Client: The target is the bacterial ribosomal silencing factor RsfS: MTDKLTLTPLERALQCARFALDKKALDVKVLEIGRISSIADYLVLATGRSDKQAQAIADSVKKGLKKYGKVIDMEGLREGNWIVIDYGDVIVHIFREELRSYYDLDGLWSAAGQVAIPAEYLWEGKEGGGE

The starting binder is this nanobody, numbered sequentially: QVQLQESGGGLVQAGGSLRLSCAASGSIFGNNPVGWYRQAPGKEREFVAAILSDGDTNYADSVKGRFTISRDNAKNTVYLQMNSLKPEDTAVYYCAVLVLSRIPSVYWGQGTQVTVSS

Here is the predicted structure of the unmutated complex.
Amino acid sequence: MTDKLTLTPLERALQCARFALDKKALDVKVLEIGRISSIADYLVLATGRSDKQAQAIADSVKKGLKKYGKVIDMEGLREGNWIVIDYGDVIVHIFREELRSYYDLDGLWSAAGQVAIPAEYLWEGKEGGGE
Amino acid sequence: QVQLQESGGGLVQAGGSLRLSCAASGSIFGNNPVGWYRQAPGKEREFVAAILSDGDTNYADSVKGRFTISRDNAKNTVYLQMNSLKPEDTAVYYCAVLVLSRIPSVYWGQGTQVTVSS
């Protein structure tokens, strides 16, 4: 049992990032978009090297956030190419690596504010060398 | 339902200028970044410029200082002002909106040809 059952939008976004990183997600970013878009307060972007890793990332986020509330919607899980997890105030987008670079999402959203991800959430990956 | 429509392309001599327009049906620009991309024959599409709903912009290095992206909310239109054009800028130019909502959507215009002669 937890002492806190309700997260602020920022706390929810950071927990989403944490659970994505627990499955070694690449290029995880938390974007603060609430003043420039009405679709959410935060976007969480994450990348998987494969459809299977993208699905594992999505499952980790969903499982880790379960005690704080229900997901509103989830799209794309079956294919694993572009998975969306909608928490209302936070939307998580998990891409296959090639799809993320195809749209150049970092260029498209580069002017948005980024939230620093706590260093303890980061993993020491061998993704550059582990394949 | 959402349609993006580019206009303003054409043939221009090197050093000249063109202004591209991207008009949208509906209010899709107000909540989403709008990007310009280009694709030269035989090459992959590349990012050119983006504008966020608050007016903040970003540019590819190859066009910084020469191109300016802007928006007119009253006309629901985004512009790309292209100055000091070079033959290397020859391409089909596309505007796009990537809606990163719960049901993600990618909207592309039909493209407009820009040809820069030397």
């Amino acid at each position: 049992m937890t002492d806190k059952l309700t997260l602020t939008p920022l706390e929810r976004a950071l927990q989403c990032a944490r659970f994505a990183l627990d499955k070694k997600a690449l290029d995880v970013k938390v974007l603060e978009i609430g003043r420039i878009s009405s679709i959410a307060d935060y976007l969480v972007l994450a990348t998987g090297r494969s459809d299977k890793q993208a699905q594992a990332i999505a499952d980790s986020v969903k499982k880790g956030l379960k005690k704080y509330g229900k997901v509103i919607d989830m799209e794309g899980l079956r294919e694993g190419n572009w998975i969306v997890i909608d928490y209302g105030d936070v939307i998580v987008h998990i891409f296959r690596e090639e799809l993320r670079s195809y749209y150049d999402l970092d260029g498209l959203w580069s002017a948005a504010g980024q939230v620093a991800i706590p260093a303890e959430y980061l993993w020491e990956g061998k993704e550059g060398g582990g394949e | 339902q959402v349609q993006l429509q580019e206009s303003g392309g054409g043939l221009v001599q090197a050093g000249g200028s063109l202004r591209l327009s991207c008009a949208a049906s509906g209010s899709i620009f107000g909540n989403n970044p709008v990007g310009w991309y280009r694709q030269a024959p035989g090459k992959e599409r590349e990012f050119v410029a983006a504008i966020l709903s608050d007016g903040d912009t970003n540019y590819a290095d190859s066009v910084k200082g020469r191109f300016t992206i802007s928006r007119d909310n009253a006309k629901n239109t985004v512009y790309l002002q292209m100055n000091s054009l070079k033959p290397e800028d020859t391409a089909v130019y596309y505007c796009a909106v990537l809606v990163l909502s719960r049901i993600p959507s990618v909207y592309w215009g039909q493209g407009t040809q820009v040809t820069v002669s030397s």

Consultant: The structures and binding effects here are model predictions, so experiments might show something different.

Client: With D54E and R102Y, is predicted binding to the target tightened or loosened?

Consultant: Binder D54 rests against target I36, and R102 against target D86. Predicted binding is greatly loosened, so the starting design remains the parent. The mutant has no reliable placement, and neither substitution can be singled out.

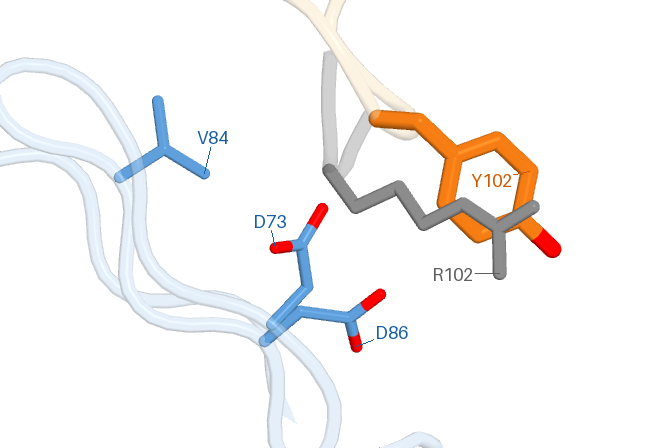
R102Y near target D73, V84 and D86, with the old side chain gray, the new one orange and target residues blue. Throughout, dashed lines are the polar contacts of just the one model drawn; a bond that most other predictions lack is treated as absent in the text.

Client: Verdict on P33I and L100D?

Consultant: P33 touches target L108 and W109. L100 sits among target L43, W82, H93 and W109, its backbone hydrogen-bonded to H93. The prediction is neutral, and the parent stays. I33 keeps proline's partners, while D100 hydrogen-bonds to target S37 and S38. Binder D54 gains a salt bridge to target R35, but binder N31 and Y37 lose hydrogen bonds, so the changes may cancel.

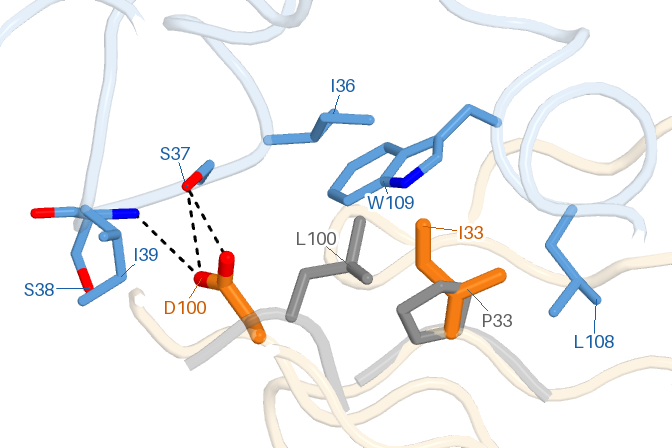
L100D and P33I by target S37, S38, L108 and W109, with the old binder overlaid on the new pose.

Client: Is the nanobody predicted to bind better with A50Y and L98M?

Consultant: A50 meets target L108, and L98 meets target Y103 and L108. No, it is predicted to bind far worse. No convincing complex emerges; perhaps tyrosine overfills the space around alanine.

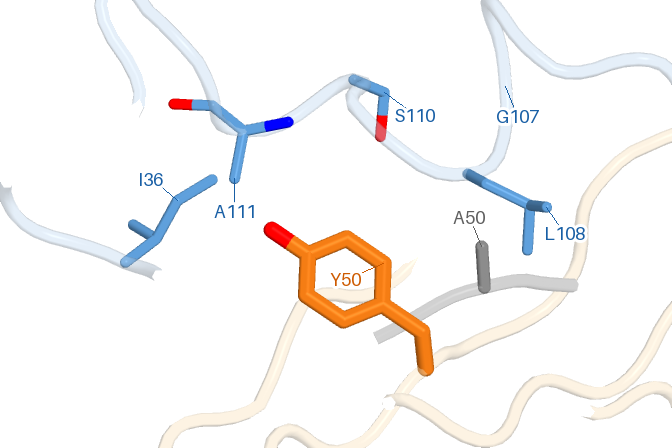
A50Y beside target G107, L108 and S110.

Client: Do I103K and S105K make the modelled association less stable?

Consultant: Neither original residue touches the target steadily. No, modelled association becomes more stable, and this mutant becomes the parent. K103 forms salt bridges with target D73 and E75, while K105 finds no steady partner. Matching that acidic patch probably explains the gain, though neither lysine is tried alone.

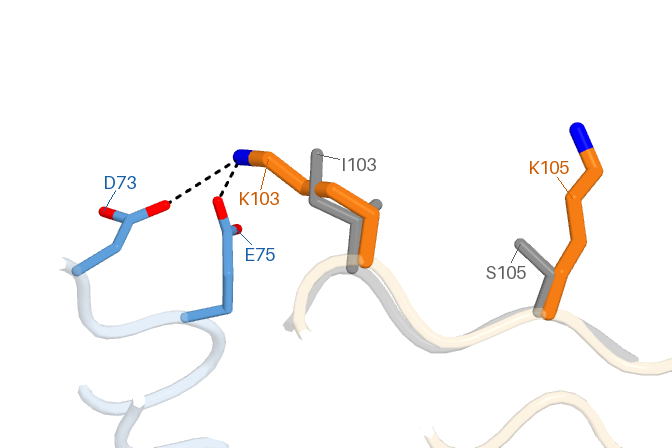
I103K and S105K with target D73 and E75.

Client: Do A50I and L100R tighten or loosen computed binding?

Consultant: A50 adjoins target L108, and L100 lies among target L43, W82, H93 and W109. Binding loosens sharply in the prediction, with no dependable pose. Isoleucine may crowd its site, or arginine may suit those largely nonpolar surroundings poorly.

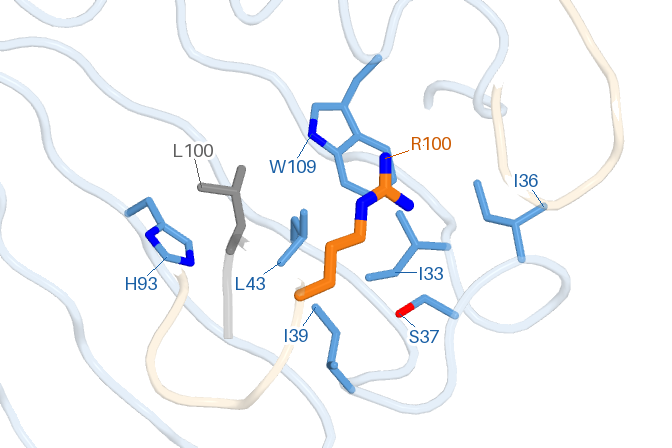
L100R, overlaid on the parent's pose, near target L43, H93 and W109.

Client: Verdict on P33S and L52F?

Consultant: P33 contacts target L108 and W109, while L52 contacts target I36, A111 and A112. Strongly detrimental, the model says. The placement is uncertain, but serine offers less nonpolar surface and phenylalanine may be too bulky.

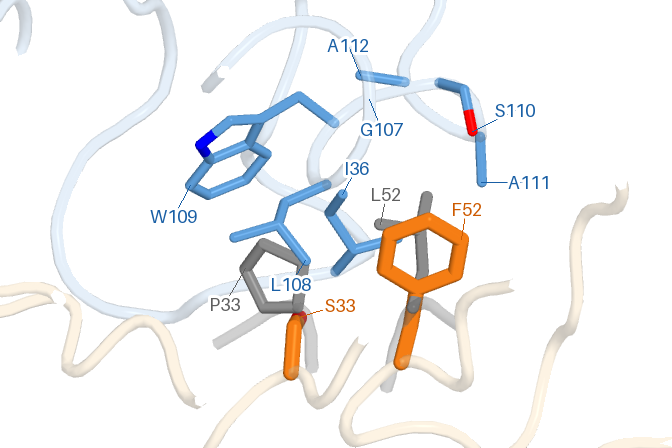
L52F and P33S with target I36, L108, W109, A111 and A112.

Client: Is expected binding better with N58H and S101D?

Consultant: N58 hydrogen-bonds to target S110 and the G107 backbone, and S101 touches target I39. No, expected binding is much worse, without a trustworthy pose. Histidine might spoil those bonds, or aspartate might put charge against a hydrophobic side chain.

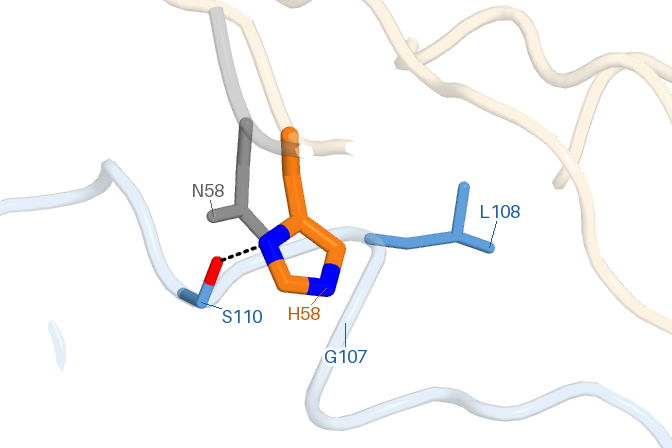
N58H beside target G107, L108 and S110.

Client: Do L98Q and S101V destabilize the modelled association?

Consultant: L98 leans on target Y103 and L108, and S101 on target I39. No, computed stability rises, making this the parent. Q98 reaches target L105 and hydrogen-bonds to target W109. V101 keeps the I39 contact and adds a backbone hydrogen bond to target H93. Binder Y37 gains bonds to target D104, while binder N31 loses its bonds to target S37 and S38. An amide pairing with tryptophan and a valine against isoleucine could both help.

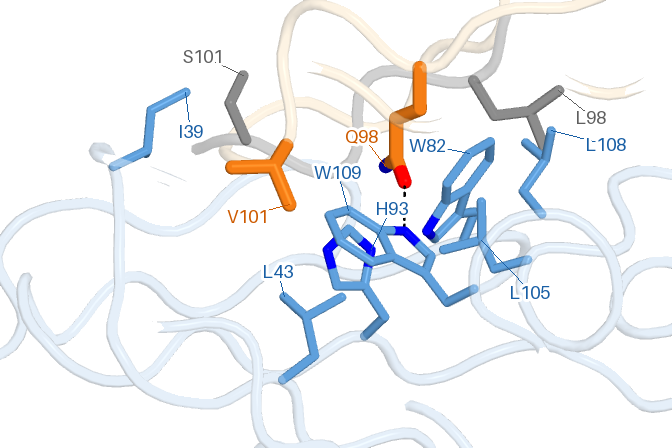
S101V and L98Q among target I39, H93, L105 and W109.

Client: With P33I and L52F, is predicted binding tightened or loosened?

Consultant: P33 still meets target L108 and W109, and L52 spans target I36, W109, A111 and A112. Greatly loosened, by the look of the model, with no settled pose. Both mutants carrying L52F fare badly, suggesting the ring fits poorly, although both also replace P33.

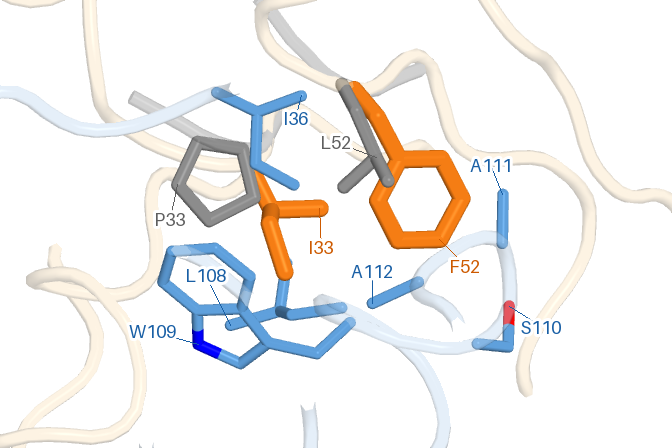
L52F and P33I, overlaid on the parent's pose, near target I36, L108, W109 and A111.

Client: Verdict on Q98L and V101R?

Consultant: Q98 engages target L105 and W109, and V101 engages target I39 and H93. The predicted effect is very detrimental. L98 touches target L108, and R101 target I39 and I91, but both positions lose their hydrogen bonds. Binder Y37 also releases target D104. New bonds elsewhere, including one from binder L100 to target H93, apparently cannot offset these losses and a charge among isoleucines.

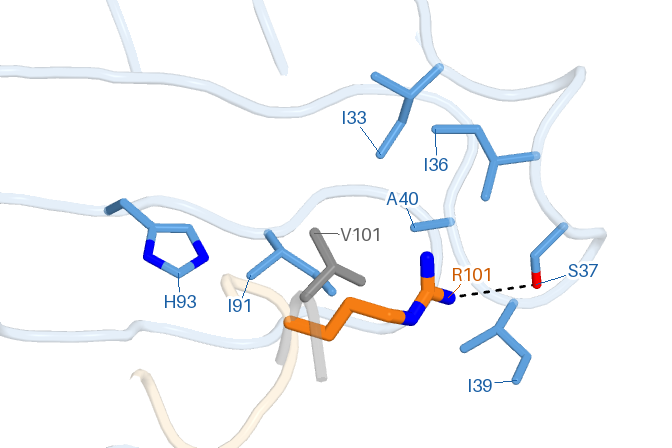
V101R near target I39, I91 and H93.

Client: Is it expected to bind better with A50F and A96N?

Consultant: A50 sits against target L108, which A96 only grazes. No, far worse in the prediction, with no credible arrangement. Every enlargement of A50 so far accompanies a large loss, hinting at limited room, though each comes with another substitution.

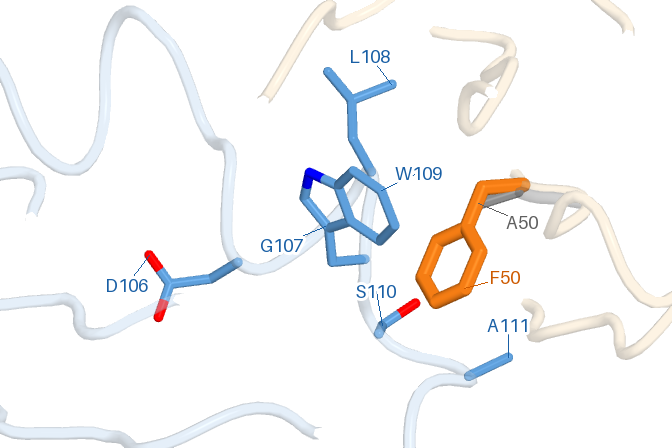
A50F, overlaid on the parent's pose, beside target G107, L108 and W109.

Client: Do P33I and K103I make the predicted complex less stable?

Consultant: P33 lies against target L108 and W109, and K103 pairs with target D73 and E75. Yes, much less stable as modelled, and the pose is unresolved. Losing the salt bridges is a plausible cause, but P33I may contribute.

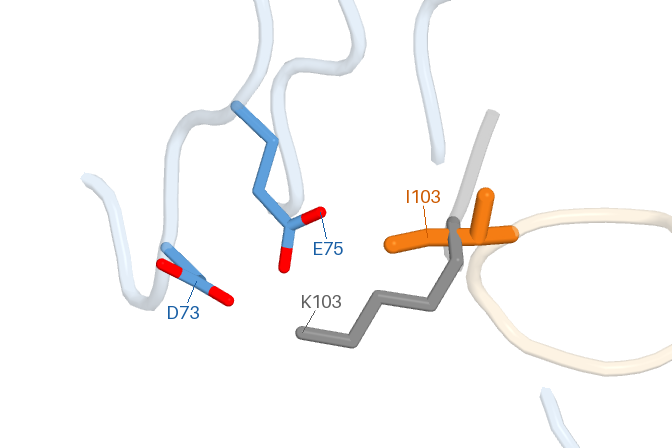
K103I with target D73 and E75.

Client: Is modelled binding tighter or looser with S53W and P104I?

Consultant: S53 hydrogen-bonds to the backbone of target I36, and P104 nestles against target E75, W82 and V84. Binding is predicted to be far looser, with no clear placement. Removing serine's hydroxyl or proline's loop constraint could each be costly.

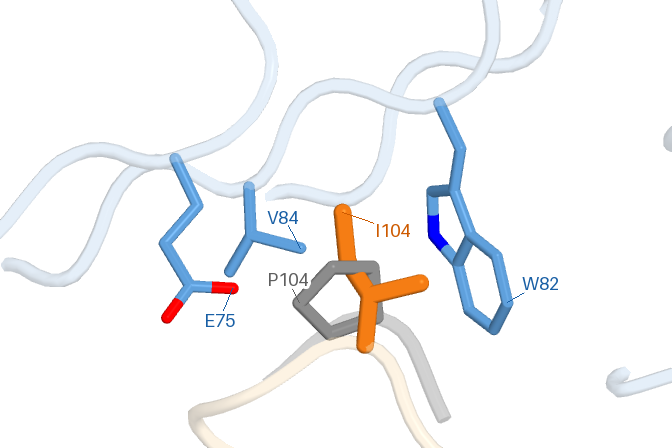
P104I by target E75, W82 and V84.

Client: Verdict on G35W and T57Y?

Consultant: Binder G35 just brushes target L108, as T57 does target A111. Heavily detrimental, by computation, with no reliable complex. Such faint contacts don't explain the loss, though added bulk might.

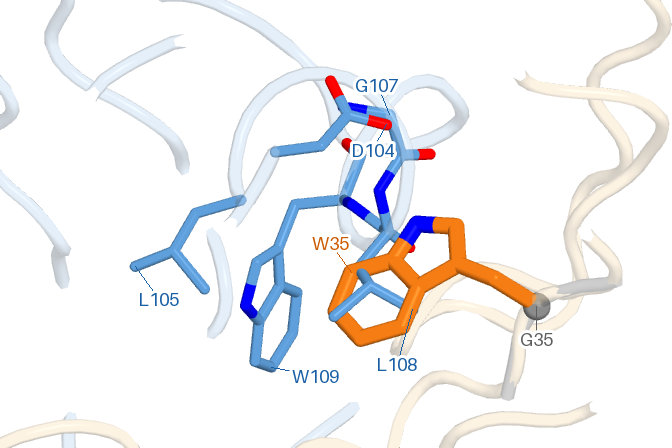
G35W, overlaid on the parent's pose, near target L105, L108 and W109.

Client: Is the nanobody predicted to bind the target better with S53F and R102N?

Consultant: S53 bonds to target I36. R102 now forms a salt bridge with target D86, hydrogen-bonds to the target backbone at I39 and G88, and touches target I91. No, predicted binding is much worse. The pose is doubtful, but asparagine lacks arginine's reach and charge, and phenylalanine lacks serine's hydroxyl.

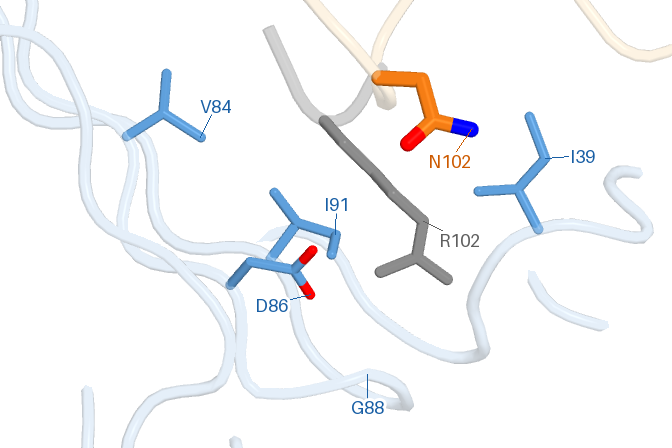
R102N, overlaid on the parent's pose, with target I39, D86, G88 and I91.

Client: Do R102F and V106W make the modelled association less stable?

Consultant: R102 has that same network around target D86, and V106 touches target L108. Yes, computed stability drops steeply, leaving no convincing pose. Phenylalanine cannot replace arginine's polar interactions, and tryptophan may crowd the interface.

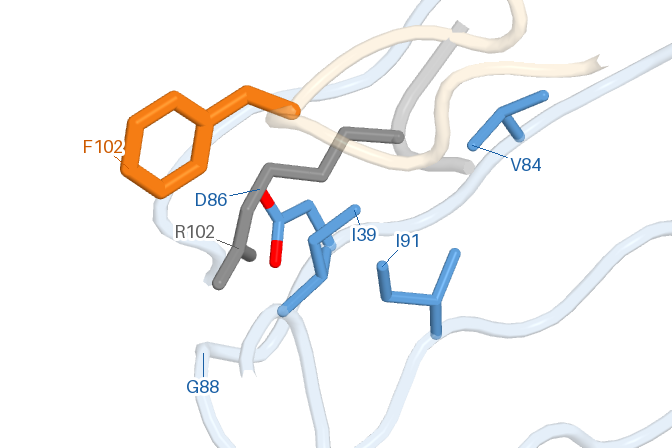
R102F near target I39, D86, G88 and I91.

Client: With Q98Y and V101A, does predicted binding tighten or loosen?

Consultant: Q98 contacts target L105 and W109, and V101 contacts target I39 and H93. Binding is expected to loosen greatly, and the binder's position is unclear. Tyrosine may not fit glutamine's site, while alanine would cover less of I39.

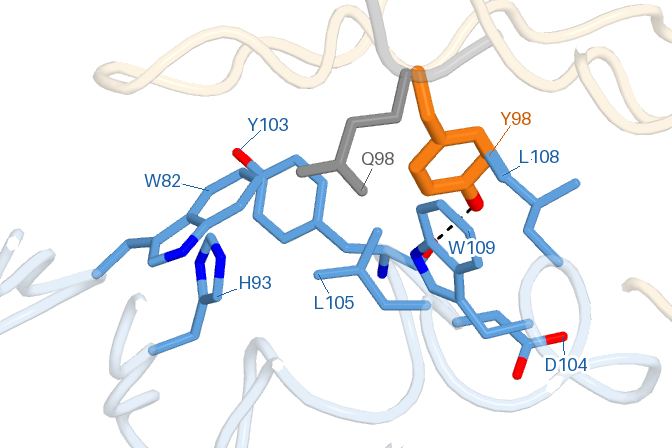
Q98Y among target Y103, L105, L108 and W109.

Client: Verdict on N31D and L100D?

Consultant: N31 only skims target I36, and L100 no longer has a steady partner. Strongly beneficial, in the prediction, so this becomes the parent. D31 lightly touches target I36 and S38, and D100 grazes target I39. Binder V106 gains contact with target W82, while R102 loses its salt bridge and its bonds to the target backbone. These contacts don't explain so large a gain.

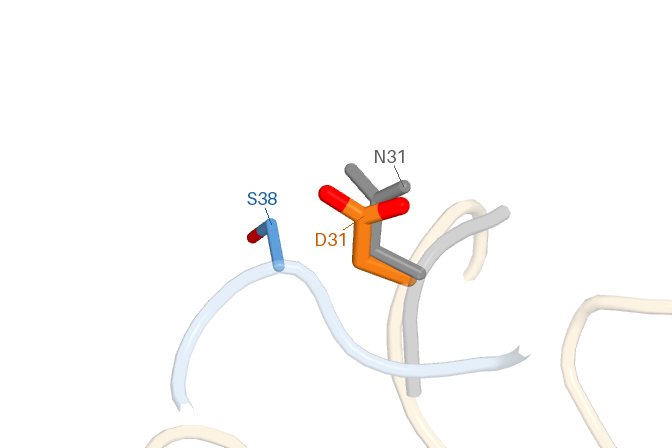
N31D beside target S38.

Client: Which design is best overall?

Consultant: The one carrying N31D, L98Q, L100D, S101V, I103K and S105K, predicted to bind far better than the start, with a confidently modelled interface: QVQLQESGGGLVQAGGSLRLSCAASGSIFGDNPVGWYRQAPGKEREFVAAILSDGDTNYADSVKGRFTISRDNAKNTVYLQMNSLKPEDTAVYYCAVQVDVRKPKVYWGQGTQVTVSS

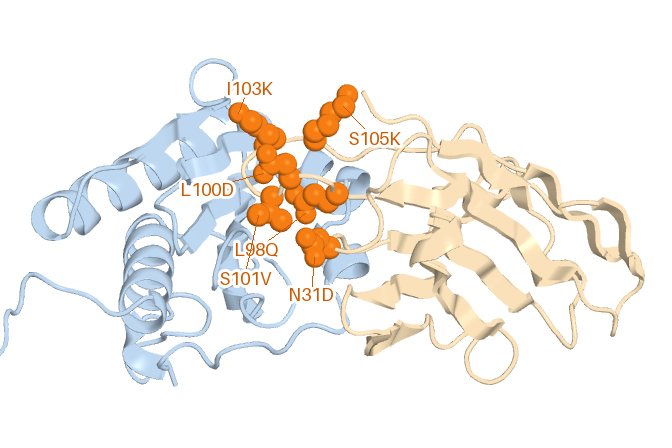
The final complex, with the target pale blue, the binder pale orange and substituted side chains as orange spheres.

Client: What does this target want from a binder?

Consultant: The predictions favor compact nonpolar residues against target L108, W109 and A111, supplied by binder P33, A50 and L52. In CDR3 they favor valine at 101 against target I39, P104 and V106 against target W82, glutamine at 98 bonding to target W109, and lysine at 103 facing target E75. Aspartates at binder 31 and 100 are favored together, for unclear reasons.

They also favor keeping binder Y37, R45, S53, D54 and N58 for polar contacts, and R102 beside target D86. Avoid extra bulk at binder 35, 50, 52 and 53, charge at 101, and replacing R102. Since the substitutions come in pairs, each single-position preference remains an inference.